Antibody substitutions at the surface of glutaredoxin 3

The antibody Fv studied here covers a patch of loops and helices on glutaredoxin 3 from Bacilli, where lysines and acidic side chains lie among exposed nonpolar residues. Every structure and binding outcome below is computed, and none is measured.

The target sequence is: MKLYSKKVCPKCLLMKYELNQLGYEGKYEEILIDHNEEAKEKLLNAGFLSVPVIEIDGELMDNIENIKKFISRITV

The starting antibody is: VH: QVQLVQSGAEVKKPGASVKVSCKAFGYNFTSFYMHWVRQAPGQGLEWVGWIDPYFGFKNYAQKFQGRVTMTRDTSISTAYMELSRLRSDDTAVYYCARDVLLYDNFEIWGQGTMVTVSS VL: DIQMTQSPSSVSASVGDRVTIACRASESVDSEFNWYQQRPGKAPQLLIYAASKRHSGVPSRFSGSGSGTDFTLTINSLQPEDFATYYCQQQDDEQATFGGGTKLEIK

Predicted complex (target, then binder):
């Protein structure tokens, strides 16, 4: 699991809080997009214009309800 | 289509206030910061500030601190900029612009709102 | 705050010419650097982002380059629709700063 985030990003902090409540604290890699051209291009090419974005099994998602559904399916 | 549609032109007296609106279409309004930029007749672009429509956080250019207030109504996808204690040198076209947070640029601009401050 | 100085303030050129516009920052730009085009009576439009990347639909005759304090916009083979005012801009998470603009006029 990867979290694409930014240094100054209140929504990214909210996403981290949500992941921690789901029991994923310390169980994902945070990738800062600040000065990270490879990460920015990856997200742009996938149709994202903002952060946060979660990657699980190659799937990129920015909608928290869809992320929760995906996580609940893989944690059975 | 993604677009920003601003309120109509305003004529104000010195000392009055003006509130300009910017309605967003075709995208999730709370996913991007909204910036305000002004341009006096024959002059360059001047940044006024931004608002985060999700949380309501704001940051204003020092020049406008204490005179500008940025707000939003998420139920109608609309951002507002209010400038108080107007002076003749506040005469300008006021633009809203959506920030693309991935690369920090103004990809989408409103059509502009002319504010004229005269006696 | 970073100050952005554009040069020249205006330039007169002919269709087919090559034009170079410079933007100098008062200190090294570690943030995003952008160029905007503004046609008379219109809102600005994003032209170049991340110093050198063309925005979607921008013709290949436009190119941006530079880093640190010195940035350039180059227009190869100038077209009639390119007569406009051009602005450089830097932007971080907190603030944005525009250059003074360069007016490109038909000779």
């Amino acid at each position: 699991m990867k979290l694409y985030s930014k240094k100054v990003c209140p929504k990214c902090l909210l996403m981290k809080y949500e992941l921690n409540q789901l029991g994923y604290e310390g169980k994902y890699e945070e990738i800062l997009i600040d000065h990270n051209e490879e990460a920015k291009e990856k997200l742009l090419n996938a149709g994202f214009l903002s952060v946060p974005v979660i990657e699980i099994d190659g799937e990129l998602m920015d909608n928290i309800e869809n992320i929760k559904k995906f996580i609940s399916r893989i944690t059975v | 289509q993604v677009q920003l549609v601003q309120s109509g032109a305003e004529v104000k007296k010195p000392g009055a206030s003006v509130k300009v609106s910017c309605k967003a279409f075709g995208y999730n309004f709370t996913s991007f910061y909204m910036h305000w930029v002004r341009q006096a007749p024959g002059q360059g672009l001047e940044w006024v500030g931004w608002i985060d429509p999700y949380f309501g956080f704001k940051n204003y250019a020092q020049k406008f601190q204490g005179r500008v207030t940025m707000t939003r109504d998420t139920s109608i996808s609309t951002a507002y900029m209010e400038l108080s204690r107007l002076r003749s040198d506040d005469t300008a076209v006021y633009y809203c612009a959506r920030d693309v947070l991935l690369y920090d640029n103004f990809e989408i601009w409103g059509q502009g709102t002319m504010v004229t401050v005269s006696s | 705050d970073i100050q952005m100085t554009q040069s020249p303030s205006s330039v007169s050129a002919s269709v087919g010419d090559r034009v170079t516009i410079a933007c100098r920052a008062s200190e090294s730009v570690d943030s995003e650097f952008n160029w905007y085009q503004q046609r008379p009576g219109k809102a600005p439009q994003l032209l170049i982002y991340a110093a050198s990347k063309r925005h979607s639909g921008v013709p290949s005759r436009f190119s941006g380059s530079g880093s640190g304090t010195d940035f350039t916009l180059t227009i190869n083979s100038l077209q009639p629709e390119d007569f406009a005012t051009y602005y450089c801009q830097q932007q971080d998470d907190e603030q944005a700063t525009f250059g003074g603009g360069t007016k490109l006029e038909i000779k």

HC and LC mark the antibody's heavy and light chains, each numbered sequentially. Every variant is made from, and compared with, the current lead, which at first is the starting antibody.

HC L101Q replaces a CDR-H3 leucine that rests against target Ser50 and hydrogen-bonds through its backbone to target Lys6 and Leu49. By the model, binding is about as likely as before, so the substitution is not kept. Glutamine loses the Ser50 contact but preserves both backbone bonds, which may be why it is tolerated.

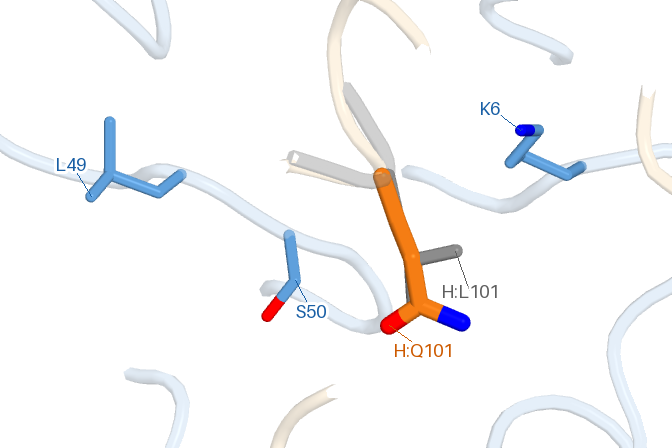
HC L101Q is shown near target Lys6, Leu49 and Ser50, with the old side chain gray, the new one orange and the target residues blue. Throughout, dashed lines are the polar contacts of just the one model drawn; the text goes by what most predictions agree on, which may be fewer bonds.

HC L102Q changes the neighboring leucine, which nestles among target Lys40, Leu43, Leu44 and Leu49. The model finds this variant far less likely to bind. The pose shifts, and glutamine trades those contacts for a hydrogen bond to the backbone of target Val51. A polar amide probably suits this leucine-lined pocket poorly.

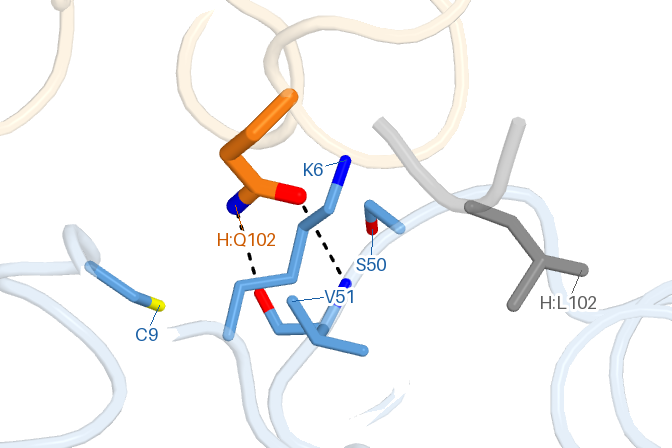
HC L102Q is shown near target Ser50 and Val51, with the old binder laid onto the new pose.

HC Y54E replaces a CDR-H2 tyrosine lying against target Lys11 and Leu14. The variant is more likely to bind, by the model, and becomes the current lead. Glutamate forms a salt bridge with target Lys11 and hydrogen bonds to target Asn63 and the Ile64 backbone. Its carboxylate appears to satisfy polar groups that tyrosine leaves unused.

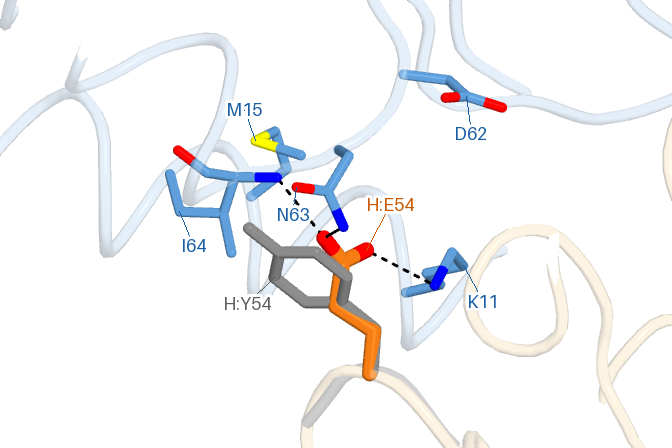
HC Y54E is shown near target Lys11, Asn63 and Ile64, with the old binder laid onto the new pose.

HC F57Y + L101Q alters a CDR-H2 ring touching target Pro10 and Leu14, along with the leucine beside target Ser50. The predicted likelihood of binding hardly moves, and the lead stands. Tyrosine keeps the same partners, its hydroxyl apparently unused. Glutamine adds a backbone bond to target Leu49 without evident benefit to the pair.

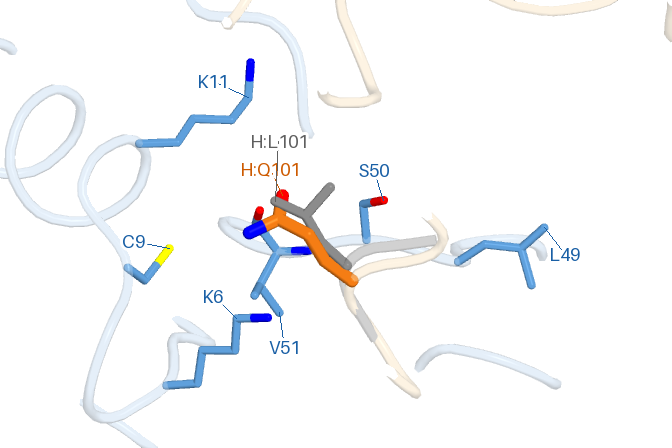
HC L101Q is shown near target Lys6, Leu49, Ser50 and Val51.

HC D52R + HC E54H + LC K53H changes three salt-bridging residues: both HC acids pair with target Lys11, and the CDR-L2 lysine pairs with target Glu37. Binding becomes far less likely, by the model. The antibody cannot be placed reliably, so its new contacts are unknown. Lost charge pairing and an arginine facing a lysine are plausible causes.

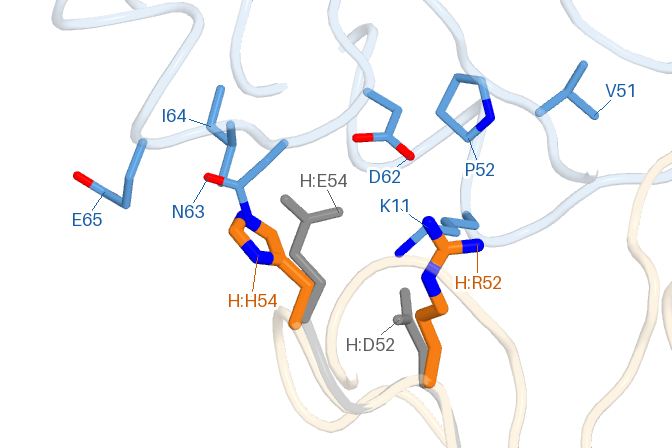
HC D52R + E54H is shown near target Lys11 and Asn63, with the variant laid onto the earlier design's pose.

HC T30W + S31Y + E54M alters a polar network. In CDR-H1, Thr30 hydrogen-bonds to target Lys11 and Asn63, both also partners of HC Glu54, while Ser31 bonds to target Ser50 and Asp62. The model rates the variant much less likely to bind. Tryptophan finds no lasting partner, tyrosine meets target Lys11 and Ser50, and methionine only grazes Lys11. The HC Asp52 salt bridge also disappears, suggesting that added bulk cannot replace the polar bonds.

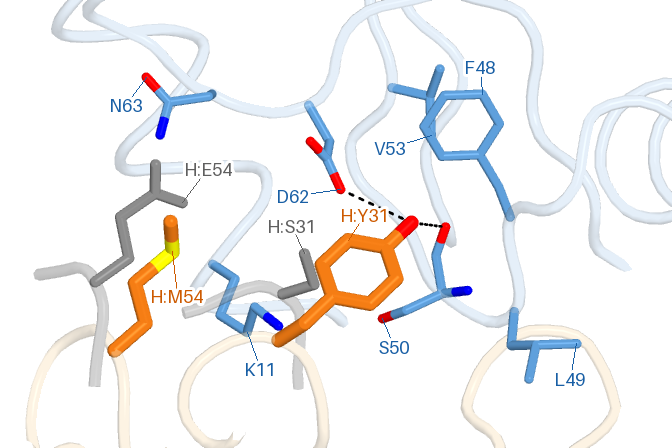
HC S31Y + E54M is shown near target Lys11, Ser50, Asp62 and Asn63.

HC S31Y + F32V + Y33E rewrites a stretch of CDR-H1. The serine bonds to target Ser50 and Asp62, the phenylalanine covers target Leu49 and Ser50, and the tyrosine bonds to the target Lys11 backbone. Predicted chances of binding fall sharply. The new tyrosine reaches target Leu49, but valine makes only glancing contact and glutamate holds no partner. Losing both original rings may outweigh gaining one.

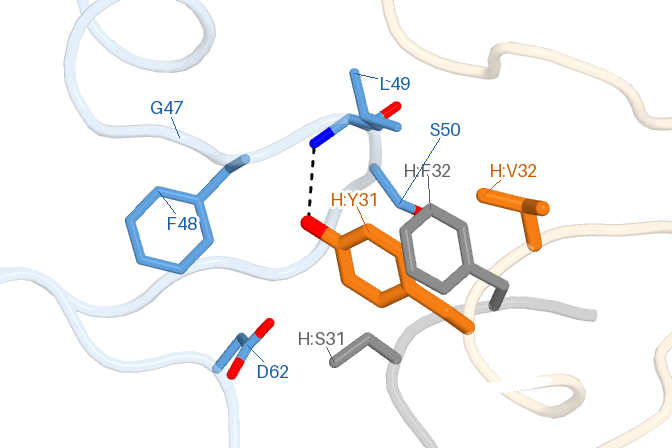
HC S31Y + F32V is shown near target Leu49, Ser50 and Asp62.

HC Y33Q + E54A replaces two residues that hold target Lys11, the glutamate also reaching target Asn63 and Ile64. By the model, this variant is far less likely to bind. Glutamine makes no stable contact and alanine merely brushes Lys11. The dismantled polar network is a likely cause, though the two effects cannot be separated.

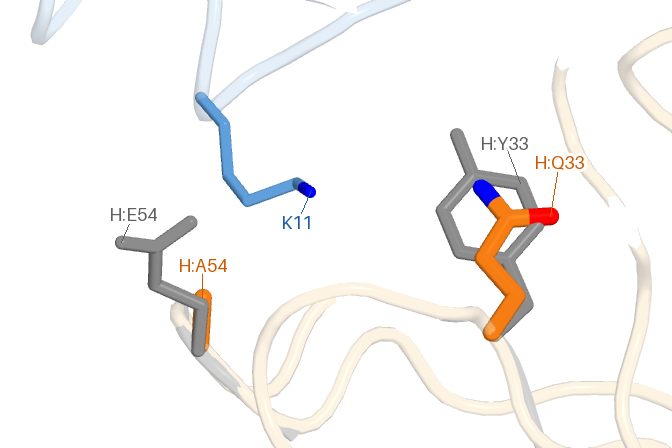
HC Y33Q + E54A is shown near target Lys11, with the old binder laid onto the new pose.

HC F55L + D99L + L101Q changes a CDR-H2 ring spread over target Lys11, Leu14, Met15, Glu18 and Ile64, a CDR-H3 aspartate with no regular target partner, and the leucine beside target Ser50. The model judges binding more likely, and all three substitutions enter the current lead. HC Leu55 retains target Lys11 and Ile64, HC Leu99 skims target Ser50, and HC Gln101 gains bonds to the target backbone at Leu49 and Val51. CDR-H3 may sit more snugly, but L101Q alone is neutral in the starting antibody, so credit belongs to the combination.

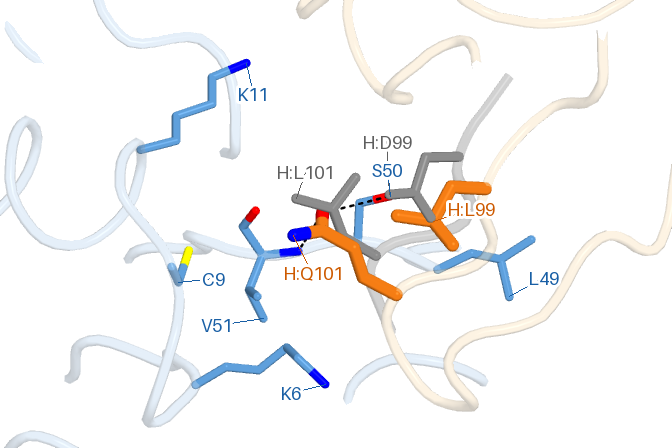
HC D99L + L101Q is shown near target Leu49, Ser50 and Val51.

HC N28T + D52E + L102A alters a CDR-H1 asparagine without lasting target contact, an acid paired with target Lys11, and the pocket leucine, which now also reaches target Ile33 and Ser50. The result is far less likely to bind, by the model. Threonine stays unengaged, glutamate lacks the salt bridge, and alanine touches only target Leu49. An underfilled pocket probably contributes.

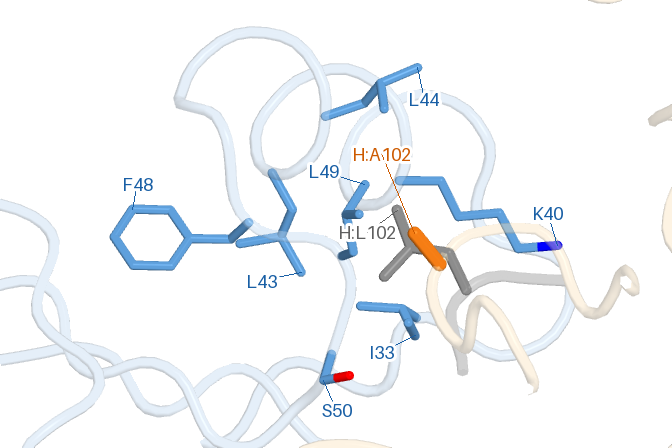
HC L102A is shown near target Ile33, Lys40, Leu43, Leu44 and Leu49.

HC L102A + LC D30Y + LC S31N changes the pocket leucine and two CDR-L1 residues: Asp30, whose backbone bonds to target His35, and Ser31, which brushes that histidine. Again the model makes binding much less likely. Tyrosine leans on target His35 and asparagine bonds to target Glu37 and Lys40, but alanine retains only target Leu49. The new LC contacts apparently cannot offset the lost packing.

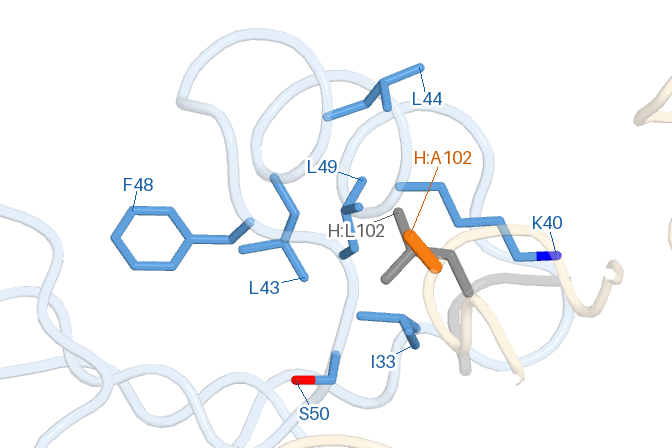
HC L102A is shown near target Lys40, Leu43, Leu44 and Leu49.

HC D52E + L102A + Y103L changes the acid at target Lys11, the pocket leucine, and a CDR-H3 tyrosine that bonds to target Glu37 and lies along target Lys40. The modelled likelihood of binding drops steeply. In a shifted pose, glutamate keeps the salt bridge, alanine touches target Leu44 and Leu49, and the new leucine touches Leu44. With the bridge intact, suspicion falls on the CDR-H3 changes.

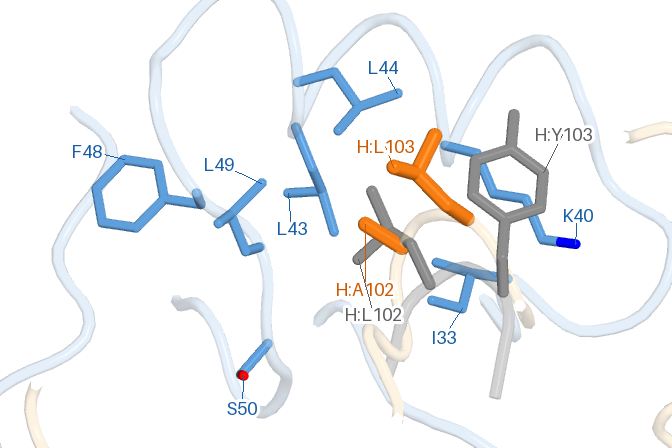
HC L102A + Y103L is shown near target Lys40, Leu44 and Leu49.

LC D30Y + S31N changes just the two residues beside target His35. This variant is less likely to bind, by the model. Tyrosine contacts His35 without the backbone bond, and asparagine only grazes target Glu37 and Lys40. HC bonds to target Asp62 and Asn63 are lost, perhaps explaining the decline. The loss is milder than when HC L102A accompanies this pair, which supports a role for that leucine.

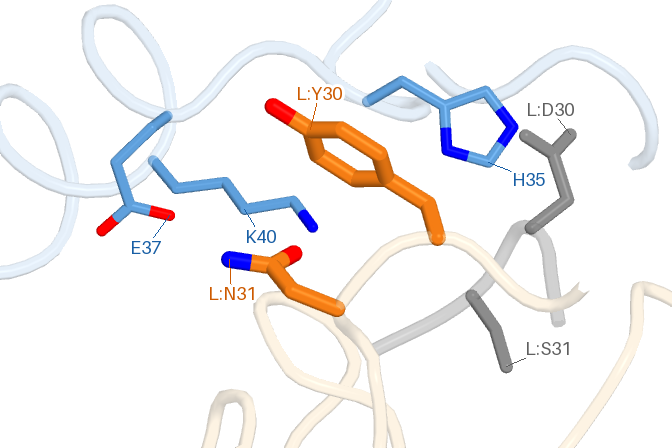
LC D30Y + S31N is shown near target His35, Glu37 and Lys40, with the old binder laid onto the new pose.

HC D52E + LC D93G lengthens the acid paired with target Lys11 and removes a CDR-L3 side chain lightly touching target Val8. By the model, binding is more likely, and this variant becomes the current lead. Both positions keep essentially the same contacts. Elsewhere, HC Trp50 gains target Pro10 and HC Leu55 gains target Leu14, while other packing is lost. The contacts do not clearly explain the improvement.

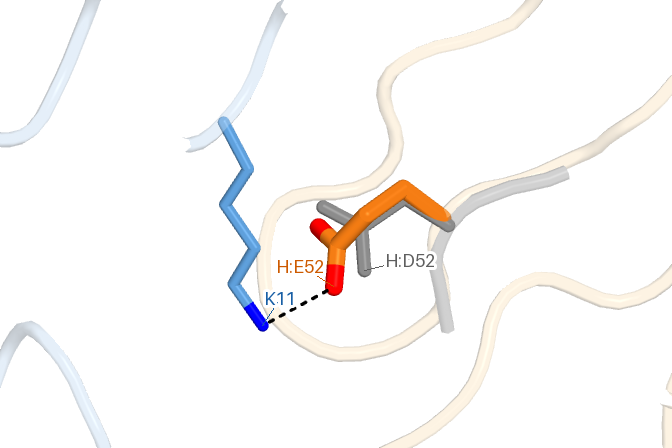
HC D52E is shown near target Lys11.

HC L102A + LC D30Y replaces the leucine against target Lys40, Leu44 and Leu49 and an aspartate that now pairs with target Lys7 as well as bonding to His35. The model considers this pair far less likely to bind. Alanine keeps the backbone bonds but loses the packing, and tyrosine touches only target His35. The emptied pocket and the missing salt bridge may both matter.

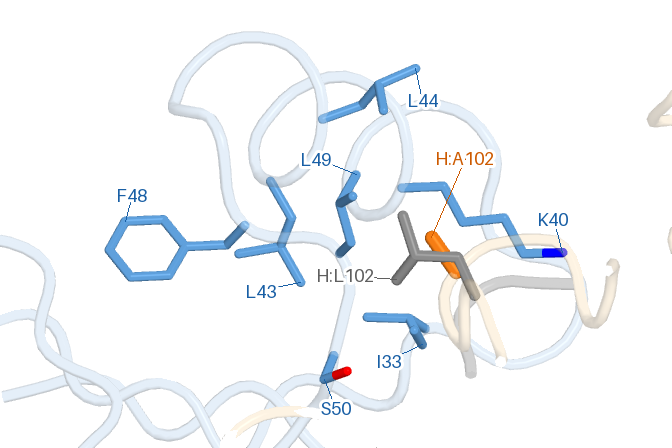
HC L102A is shown near target Lys40, Leu44 and Leu49.

HC L102A + HC Y103L + LC D30Y makes those same substitutions and also replaces the tyrosine at target Glu37 and Lys40. Binding is far less likely than for the current lead, by the model. No dependable arrangement emerges, possibly because several anchors disappear together.

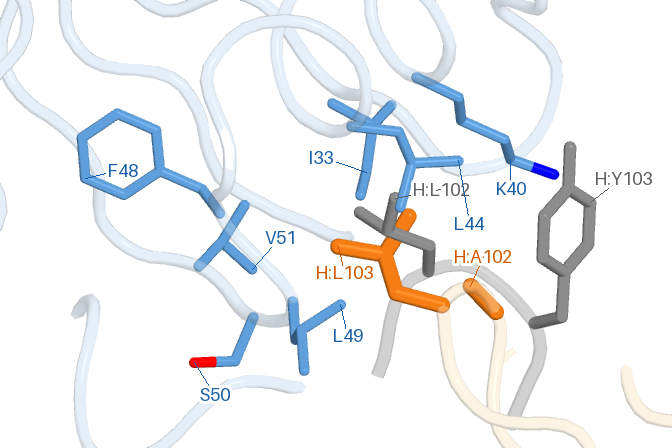
HC L102A + Y103L is shown near target Lys40, Leu44 and Leu49.

The best design carries HC D52E + Y54E + F55L + D99L + L101Q and LC D93G. By the model, it is far more likely to bind than the starting antibody, and its interface is predicted with confidence.

Its sequence is: VH: QVQLVQSGAEVKKPGASVKVSCKAFGYNFTSFYMHWVRQAPGQGLEWVGWIEPELGFKNYAQKFQGRVTMTRDTSISTAYMELSRLRSDDTAVYYCARLVQLYDNFEIWGQGTMVTVSS VL: DIQMTQSPSSVSASVGDRVTIACRASESVDSEFNWYQQRPGKAPQLLIYAASKRHSGVPSRFSGSGSGTDFTLTINSLQPEDFATYYCQQQDGEQATFGGGTKLEIK

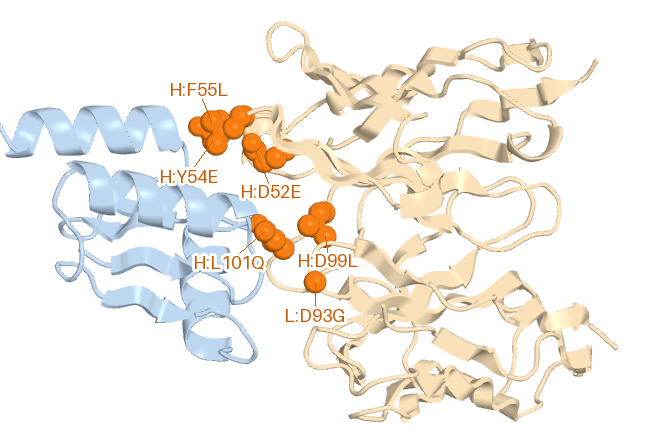
The final complex is shown with the target pale blue, the binder pale orange and the side chains that differ from the start as orange spheres.

The predictions favor a binder with two main anchors. One is nonpolar: a leucine at HC 102 fills the pocket around target Lys40, Leu44 and Leu49, while the CDR-H3 backbone pairs with that of Leu49. The other is polar: acids at HC 52 and 54 hold target Lys11, with Glu54 also bonding to target Asn63 and the backbone of Ile64 and Glu65.

Support for the surrounding positions is less direct, because they change only in combination. The favored design keeps a small polar HC Ser31 by target Asp62, rings at HC 32, 33 and 103, and charge partners in LC Asp30 for target Lys7 and LC Lys53 for target Glu37. HC 101 accepts leucine or glutamine. The predictions disfavor a small or polar residue at HC 102, and combinations that strip the acids facing target Lys11 or put bulky rings in place of the small polar residues of CDR-H1 and CDR-L1.